# Fitting an antibody Fv to a bacterial DUF86 protein

An arginine projects from a helix of the target, a bacterial DUF86 domain-containing protein, with a nonpolar patch beside it and acidic residues on either flank. Both chains of the starting Fv contact it. Every structure and binding outcome described here comes from computer prediction rather than experiment.

Target: MRIPDRIRVEHIDEAISEIESYIAGVTEEEFRESSLIRSATIRQFEIIGEAANAVSEEFENQHPEIPWRLWANFRNVLIHQYFGVDYAEVYKTVQNDMPELKSHIRNILSHSQAES

Starting Fv: VH: EVQLVESGPALVKPTQTLTLTCSFSGFSLSTSGVFVSWIRQPPGKALEWLALIEIAEDDDYITYSSSLKTRLTISKDTSKSQVVLTMTNMDPVDTATYYCARLGGGSSFLKGGLELWGRGTLVTVSS VL: QPVLTQPPSASGTPGQRVTISCSGSSSVILKYYLSWYQQVPGTAPKLLIYGSNNRPSGVPDRFSGSKSATSASLAISGLQSEDEADYYCAAAKLTKDISMVFGGGTKLTVL

The two are predicted to dock like this:
């Protein structure tokens, strides 16, 4: 049985909320020094990536405002690039890029509810 | 310290197959999550995107320009830290400088920014 | 295939502000990821702007990007002689079927 695309989008929304809770009030220095916060955040990016990869091609083409393929592999960029994990880039992604993803995801979910 | 260098023949005859290599230095291709693109530029003309490959531990992700996809093949050789582009049935209109480029890290990656470029290699197709 | 249209040329004098436009359909301009590249003759392109208005490290803040429904713009303030180059806008669809397109380029002359 195939999981509906909307459920995959809900998983992304939930993962974003988890990251937000981990990083609330956390400075970049605090983030770099906490293996717990770093590991938890990276795990949530894995969940985002898995969900983004599993969304159907048709659904992705309806929502090209989300860089689905790149989010699907973002964890690998952060962990396997050059110098191991670049925690400054992880922190910057949470601060600078994740709010944009959240906005797009929330917009998708609001339209899906209207369809019921 | 990460560098990309294109290599291949400077001259190709019409109908021949072009093979270009993009060589990496400063990291290992065992690193996944690297996205490499090929772009060409005919003399005095605009840039044209050709193909992209994600270098992954499992299956690679590959996509091609729709107008050229029947002539293009992109692949990797991890033992040599190389990405290879093959273009069949070359024609004088394919004369161009060919570039390899890589998506950046972090924020520019998520927005498709080609942050690191090779210096390019000129391929002339002439009878 | 999407088309991005740029003026073939632009000019300015040192210290001026110059704007280079990039036109396309609203679906491309509003929904694809827009970038700007600088190419000094004889060299490879260099990323100046990504995601419509972001600068990579090392690009001076006198370069800025913006967009509207059918147009993107690159602005260069405090124009310098080394800014003489070709400038390309680009749009990327970043779904499972990734594709990219470049504009025709704008040759900027610094008078």
């Amino acid at each position: 049985m195939r999981i509906p695309d909307r459920i995959r989008v809900e998983h992304i929304d939930e993962a974003i909320s988890e990251i937000e809770s981990y990083i609330a009030g956390v400075t970049e220095e605090e983030f770099r020094e906490s293996s717990l916060i770093r590991s938890a955040t990276i795990r949530q990016f894995e969940i985002i990536g898995e969900a983004a990869n599993a969304v159907s091609e048709e659904f992705e083409n309806q929502h090209p405002e989300i860089p689905w393929r790149l989010w699907a592999n973002f964890r690998n960029v952060l962990i396997h690039q050059y110098f191991g994990v670049d925690y400054a880039e992880v922190y910057k992604t949470v601060q600078n890029d994740m709010p944009e993803l959240k906005s797009h995801i929330r917009n998708i979910l609001s339209h899906s509810q209207a369809e019921s | 310290e990460v560098q990309l260098v294109e290599s291949g023949p400077a001259l190709v005859k019409p109908t021949q197959t072009l093979t270009l290599t993009c060589s990496f230095s400063g990291f290992s291709l065992s690193t996944s999550g690297v996205f490499v693109s090929w772009i060409r530029q005919p003399p005095g003309k605009a840039l044209e995107w050709l193909a992209l490959i994600e270098i992954a531990e499992d299956d690679d992700y590959i996509t091609y320009s729709s107008s050229l996809k029947t002539r293009l093949t992109i692949s990797k050789d991890t033992s040599k830290s190389q990405v290879v582009l093959t273009m069949t049935n070359m024609d004088p209109v394919d004369t161009a400088t060919y570039y390899c480029a890589r998506l950046g890290g972090g924020s520019s990656f998520l927005k498709g920014g080609l942050e690191l470029w090779g210096r390019g290699t000129l391929v002339t197709v002439s009878s | 295939q999407p088309v991005l249209t740029q003026p073939p040329s632009a000019s300015g004098t040192p210290g001026q502000r110059v704007t280079i436009s990039c036109s396309g359909s609203s679906s491309v301009i509003l929904k694809y990821y827009l970038s700007w590249y600088q190419q000094v003759p004889g060299t490879a392109p260099k990323l100046l702007i990504y995601g419509s208005n972001n600068r990579p490290s090392g690009v001076p803040d006198r370069f800025s990007g913006s967009k509207s429904a059918t147009s993107a713009s690159l602005a260069i303030s405090g124009l310098q002689s080394e800014d003489e180059a070709d400038y390309y806008c680009a749009a990327a669809k970043l779904t499972k079927d990734i594709s990219m397109v470049f504009g025709g380029g704008t040759k900027l002359t610094v008078l």

Heavy- and light-chain residues carry the prefixes H: and L:, target residues carry none, and numbering is sequential along each chain. Each mutant is made from, and compared with, the reference, meaning the best design so far.

## 1. H:G105L

H:G105L, in CDR-H3, is predicted to be harmless. The glycine only grazes Val77, Gln81 and Glu89. Leucine packs against Val77, but this nonpolar contact brings no evident gain, and glycine stays.

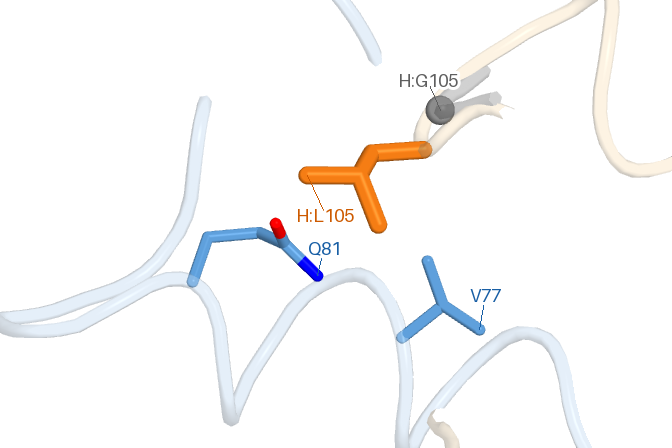
H:G105L near Val77 and Gln81, with the old side chain gray, the new one orange and target residues blue. Dashes in these pictures mark polar contacts in a single prediction; some don't hold up in repeat predictions, and the text doesn't count them.

## 2. H:S32T

With H:S32T in CDR-H1, the modelled interface is about as good as before. Serine brushes Asn76 and His80, whereas the slightly larger threonine rests against Asn76. The reference is unchanged.

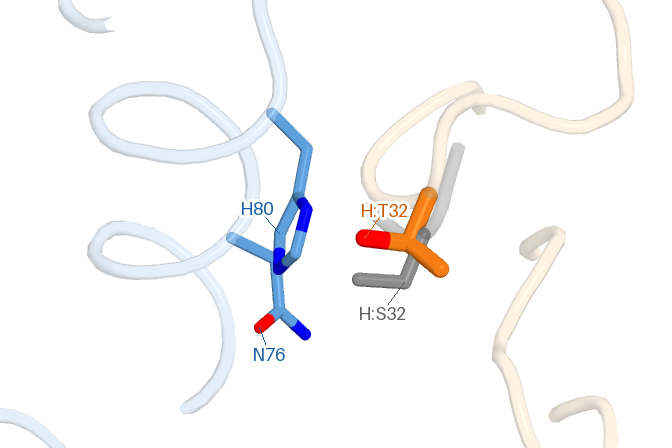
H:S32T beside Asn76 and His80.

## 3. L:K93S

L:K93S, in CDR-L3, has a neutral predicted effect and is not kept. Lysine only skims Asn61 and Pro64 in this reference, and serine makes no lasting contact. L:Lys31 leaves Pro64 and L:Lys96 loses part of its hold on Glu60, at no apparent cost.

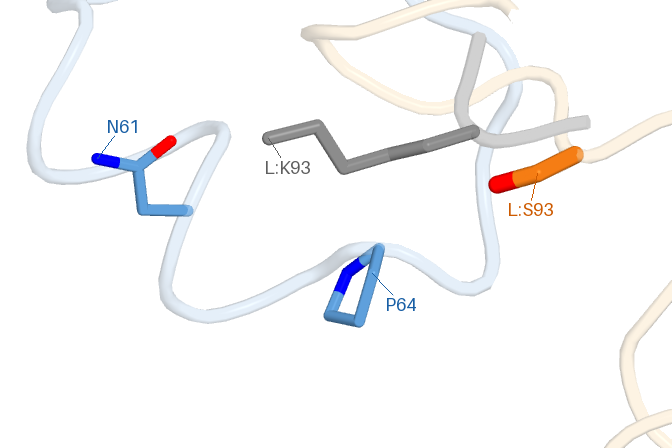
L:K93S near Asn61 and Pro64.

## 4. L:D97N

L:D97N is predicted to improve binding greatly. The CDR-L3 aspartate sits close to Glu57, placing negative charge against negative charge. Asparagine is similar in shape but uncharged, and it donates a hydrogen bond to Glu57. Exchanging repulsion for attraction probably explains the gain, and L:Thr95 also forms a hydrogen bond to Asn61. This mutant becomes the reference.

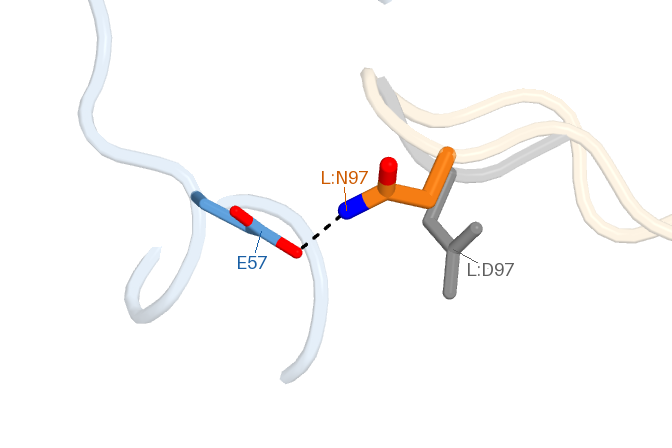
L:D97N beside Glu57.

## 5. L:K93N

L:K93N is computed to be unfavorable. In the new reference, lysine packs against Pro64, a contact the shorter asparagine does not maintain. L:Tyr32 also leaves Pro64, while L:Thr95 loses its hydrogen bond to Asn61 and its contact with Trp68. The lysine, which is retained, may now help seat the surrounding loops.

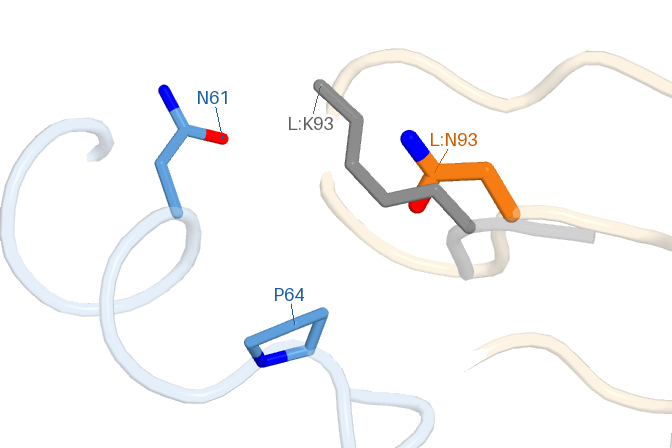
L:K93N near Asn61 and Pro64.

## 6. H:G33H

When H:G33H is introduced into CDR-H1, the modelled interface deteriorates. Glycine scarcely reaches Asn73 and Val77, whereas histidine hydrogen-bonds to Asn73 and lies against it, Asn76, Val77 and His80. However, H:Ser32 loses Asn76, L:Tyr32 loses Pro64, and the bond from L:Thr95 to Asn61 breaks. The ring may fit locally only by disturbing the wider interface, so glycine remains.

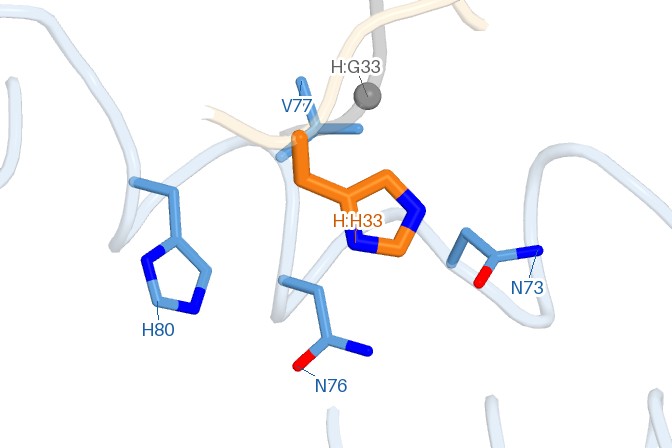
H:G33H among Asn73, Asn76, Val77 and His80.

## 7. L:K96L

L:K96L is predicted to be harmful and is discarded. This CDR-L3 lysine hydrogen-bonds to the backbone of Asn53 and Val55 and forms a salt bridge with Glu60. Leucine has no amino group to do either and keeps only the packing against Glu57. L:Leu94 also loses its backbone hydrogen bonds with Trp68 and Arg69, suggesting that the lysine anchors the loop.

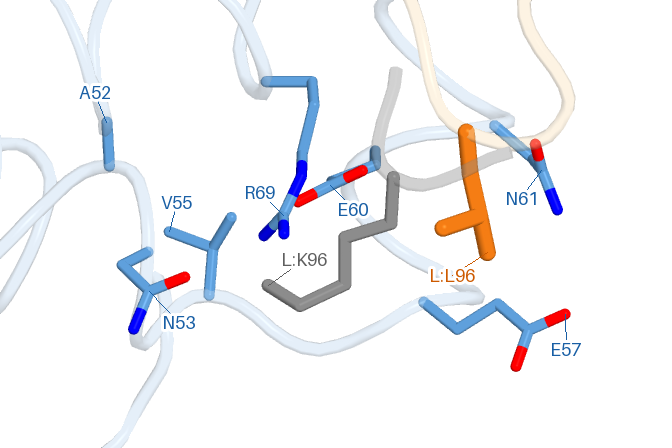
L:K96L with nearby residues including Asn53, Val55, Glu57 and Glu60.

## 8. H:K111R

H:K111R leaves predicted binding essentially unchanged. Both side chains form salt bridges from CDR-H3 to the target's Asp97 and Glu100, so either positive group seems to serve. The reference keeps lysine.

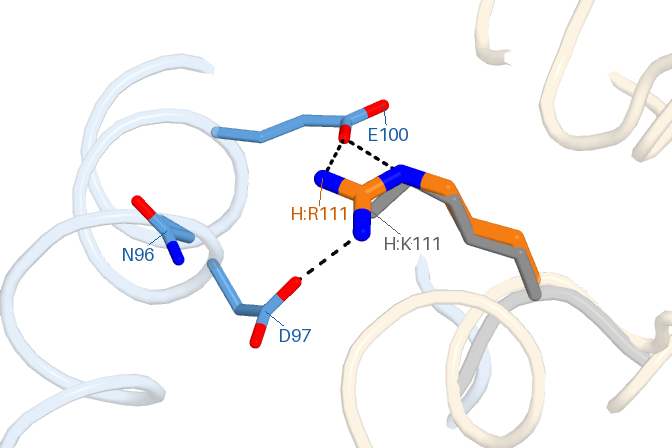
H:K111R facing the target's Asn96, Asp97 and Glu100.

## 9. H:G105A

H:G105A is computed to be neutral and is not adopted. Glycine lies just within reach of Glu89, alanine has no persistent contact, and H:Ser32 slips off Asn76. As with leucine, a side chain here appears to add little.

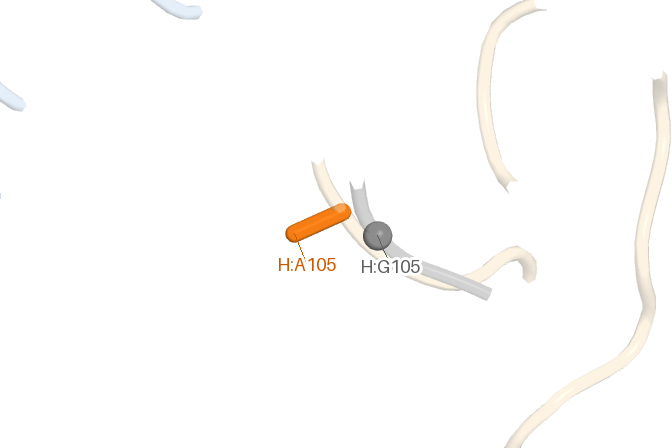
H:G105A, with no target residue close enough to be drawn.

## 10. L:K31R

For L:K31R, in CDR-L1, the predicted effect is negligible. Arginine preserves lysine's packing on Pro64 and adds a salt bridge with Glu65 and hydrogen bonds to the backbone of Gln62 and Glu65. The contacts do not explain why this yields no gain. Lysine stays.

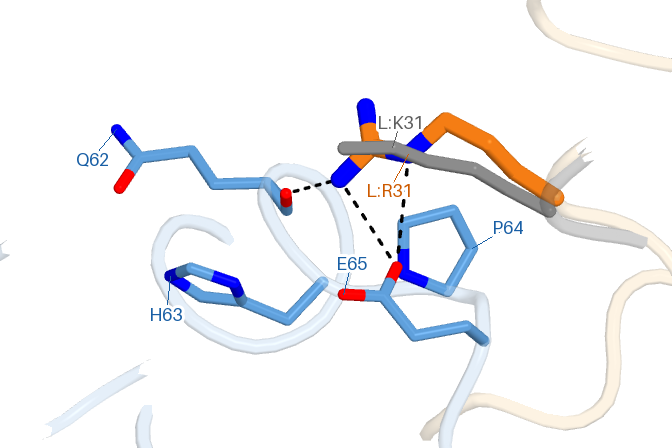
L:K31R beside Gln62, His63, Pro64 and Glu65.

## 11. L:K93S

L:K93S, now in the L:D97N background, is predicted to impair binding severely and is rejected. Serine gives up lysine's packing on Pro64. L:Tyr32 loses Pro64 too, H:Ser32 loses Asn76, and L:Leu94 loses its backbone bond with Trp68. The same change was harmless in mutant 3, so the lysine seems to matter once it is seated against the proline.

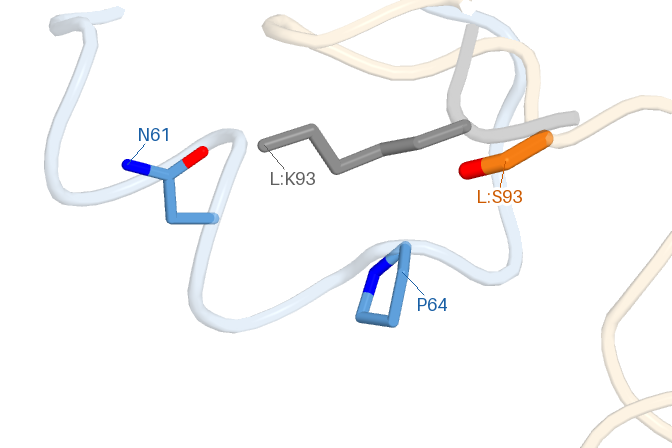
L:K93S near Asn61 and Pro64.

## 12. L:K31A

L:K31A has a negative predicted effect. Alanine still touches Pro64, but L:Tyr32 no longer does, and L:Thr95 disengages from Asn61 and Trp68. Since arginine was tolerated, a long, positive side chain may help position this loop near Glu65. Lysine is retained.

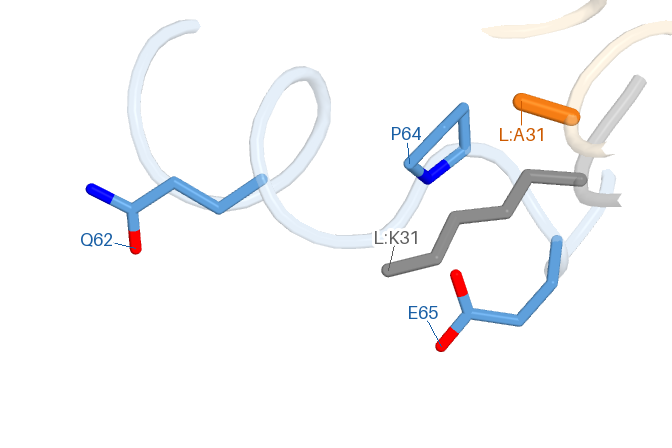
L:K31A beside Gln62, Pro64 and Glu65.

## 13. H:S32G

With H:S32G, the modelled interface improves. Glycine largely gives up serine's contact with Asn76. Elsewhere, H:Glu54 packs against Arg69, H:Glu57 forms a salt bridge with Arg75, and L:Thr95 settles onto Asn61, although L:Lys96 loses its salt bridge with Glu60. Threonine made no difference here, so the benefit may come from glycine's backbone freedom. This mutant is the new reference.

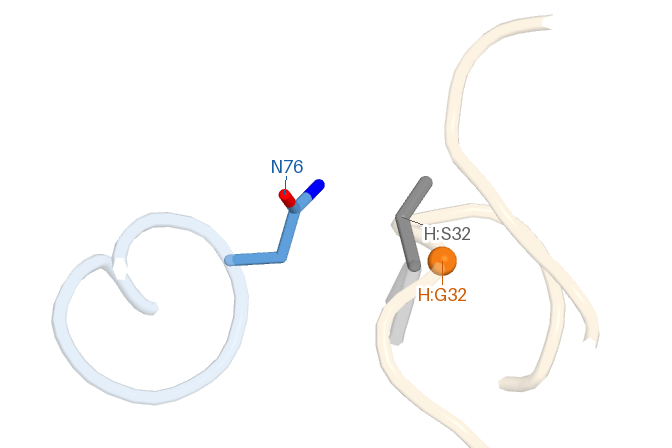
H:S32G beside Asn76, with the old binder superimposed on the new pose.

## 14. L:I98K

L:I98K is computed to be highly unfavorable. The CDR-L3 isoleucine packs against Arg69, whereas lysine hardly meets it, plausibly because their positive charges repel. The loop also loses contacts from L:Lys93 and L:Thr95 to Asn61, and from L:Lys96 to the Asn53 backbone. Isoleucine remains.

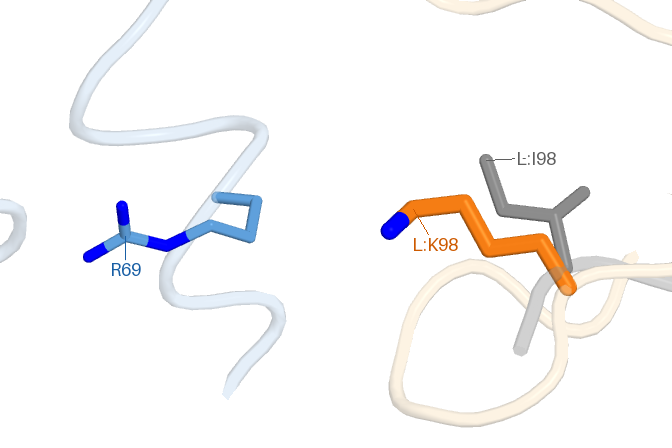
L:I98K near Arg69, with the old binder superimposed on the new pose.

## 15. L:L94E

L:L94E is predicted to be very harmful. This CDR-L3 leucine covers Pro67 and Leu70 while its backbone hydrogen-bonds with that of Trp68 and Arg69. Glutamate keeps only the Pro67 contact, and the pose shifts. New contacts, including a salt bridge from L:Lys96 to Glu57, fail to compensate. A carboxylate is probably ill suited to this nonpolar surface, and the change is dropped.

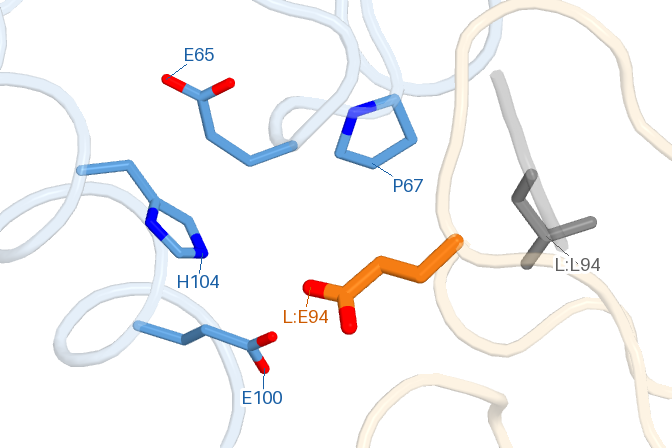
L:L94E with Glu65, Pro67, Glu100 and His104, the old binder superimposed on the new pose.

## 16. L:Y33L

L:Y33L, in CDR-L1, is predicted to be helpful. Tyrosine packs against Glu65 and Pro67 and hydrogen-bonds to the Glu65 backbone. Leucine touches only Pro67, and L:Ile98 loses Arg69. These losses do not account for the improvement, though a smaller side chain may be easier to accommodate. The change joins the reference.

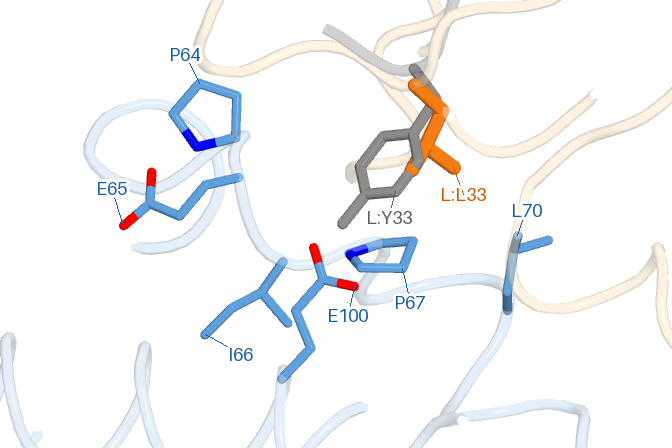
L:Y33L near Pro64, Glu65, Pro67 and Leu70.

## 17. L:L94M

For L:L94M, the predicted effect is positive. Methionine preserves leucine's packing on Pro67 and Leu70 and the backbone bonds with Trp68 and Arg69. L:Ile98 regains Arg69, and hydrogen bonds form from H:Glu57 to Asn76 and from H:Ser107 to Glu89, while L:Leu33 leaves Pro67. Nonpolar like leucine but more flexible, methionine may let both chains settle better. It is carried forward.

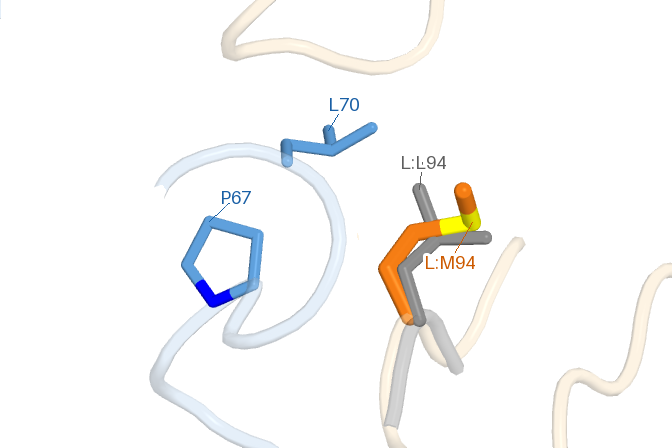
L:L94M against Pro67 and Leu70.

## The resulting design

The best design is H:S32G/L:Y33L/L:L94M/L:D97N. It is predicted to bind far better than the starting Fv, and its interface is modelled with confidence.

Final Fv: VH: EVQLVESGPALVKPTQTLTLTCSFSGFSLSTGGVFVSWIRQPPGKALEWLALIEIAEDDDYITYSSSLKTRLTISKDTSKSQVVLTMTNMDPVDTATYYCARLGGGSSFLKGGLELWGRGTLVTVSS VL: QPVLTQPPSASGTPGQRVTISCSGSSSVILKYLLSWYQQVPGTAPKLLIYGSNNRPSGVPDRFSGSKSATSASLAISGLQSEDEADYYCAAAKMTKNISMVFGGGTKLTVL

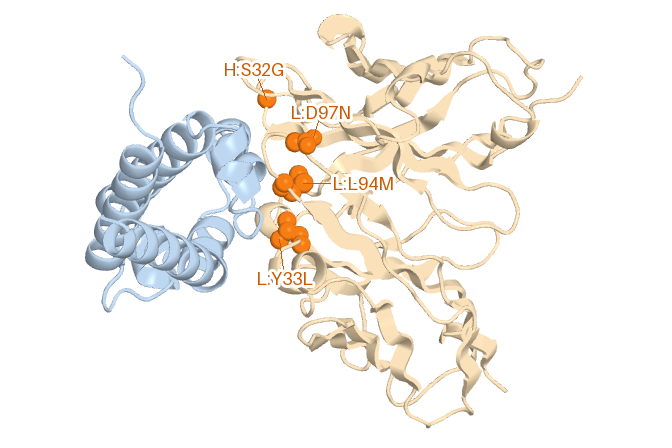
The final complex, with the target pale blue, the binder pale orange and side chains that differ from the start as orange spheres.

## What this target wants

The predictions favor a nonpolar core. At L:94, methionine or, less well, leucine covers Pro67 and Leu70 while the backbone pairs with Trp68 and Arg69. H:Phe35, H:Phe109 and H:Leu110, which were never varied, also gather on Leu70, and the last two extend over Phe74. Arg69 is met by a salt bridge from H:Glu54 and by packing from H:Tyr61 and L:Ile98.

Around this core, the modelled interface favors lysine at L:96 for the backbone of Asn53 and Val55, lysine at L:93 against Pro64, and uncharged asparagine at L:97. Lysine and arginine serve equally at L:31, and at H:111, opposite Asp97 and Glu100. Glycine is preferred at H:32 and H:33, and leucine over tyrosine at L:33, while a side chain at H:105 offers no evident benefit.

The predictions argue against acidic residues facing Glu57 or the Pro67–Leu70 patch, lysine at L:98 beside Arg69, a bulky ring at H:33, and shortening the lysines at L:31, L:93 and L:96. Extra contacts alone do not guarantee a predicted gain, and a change that is harmless in one background can be costly in another.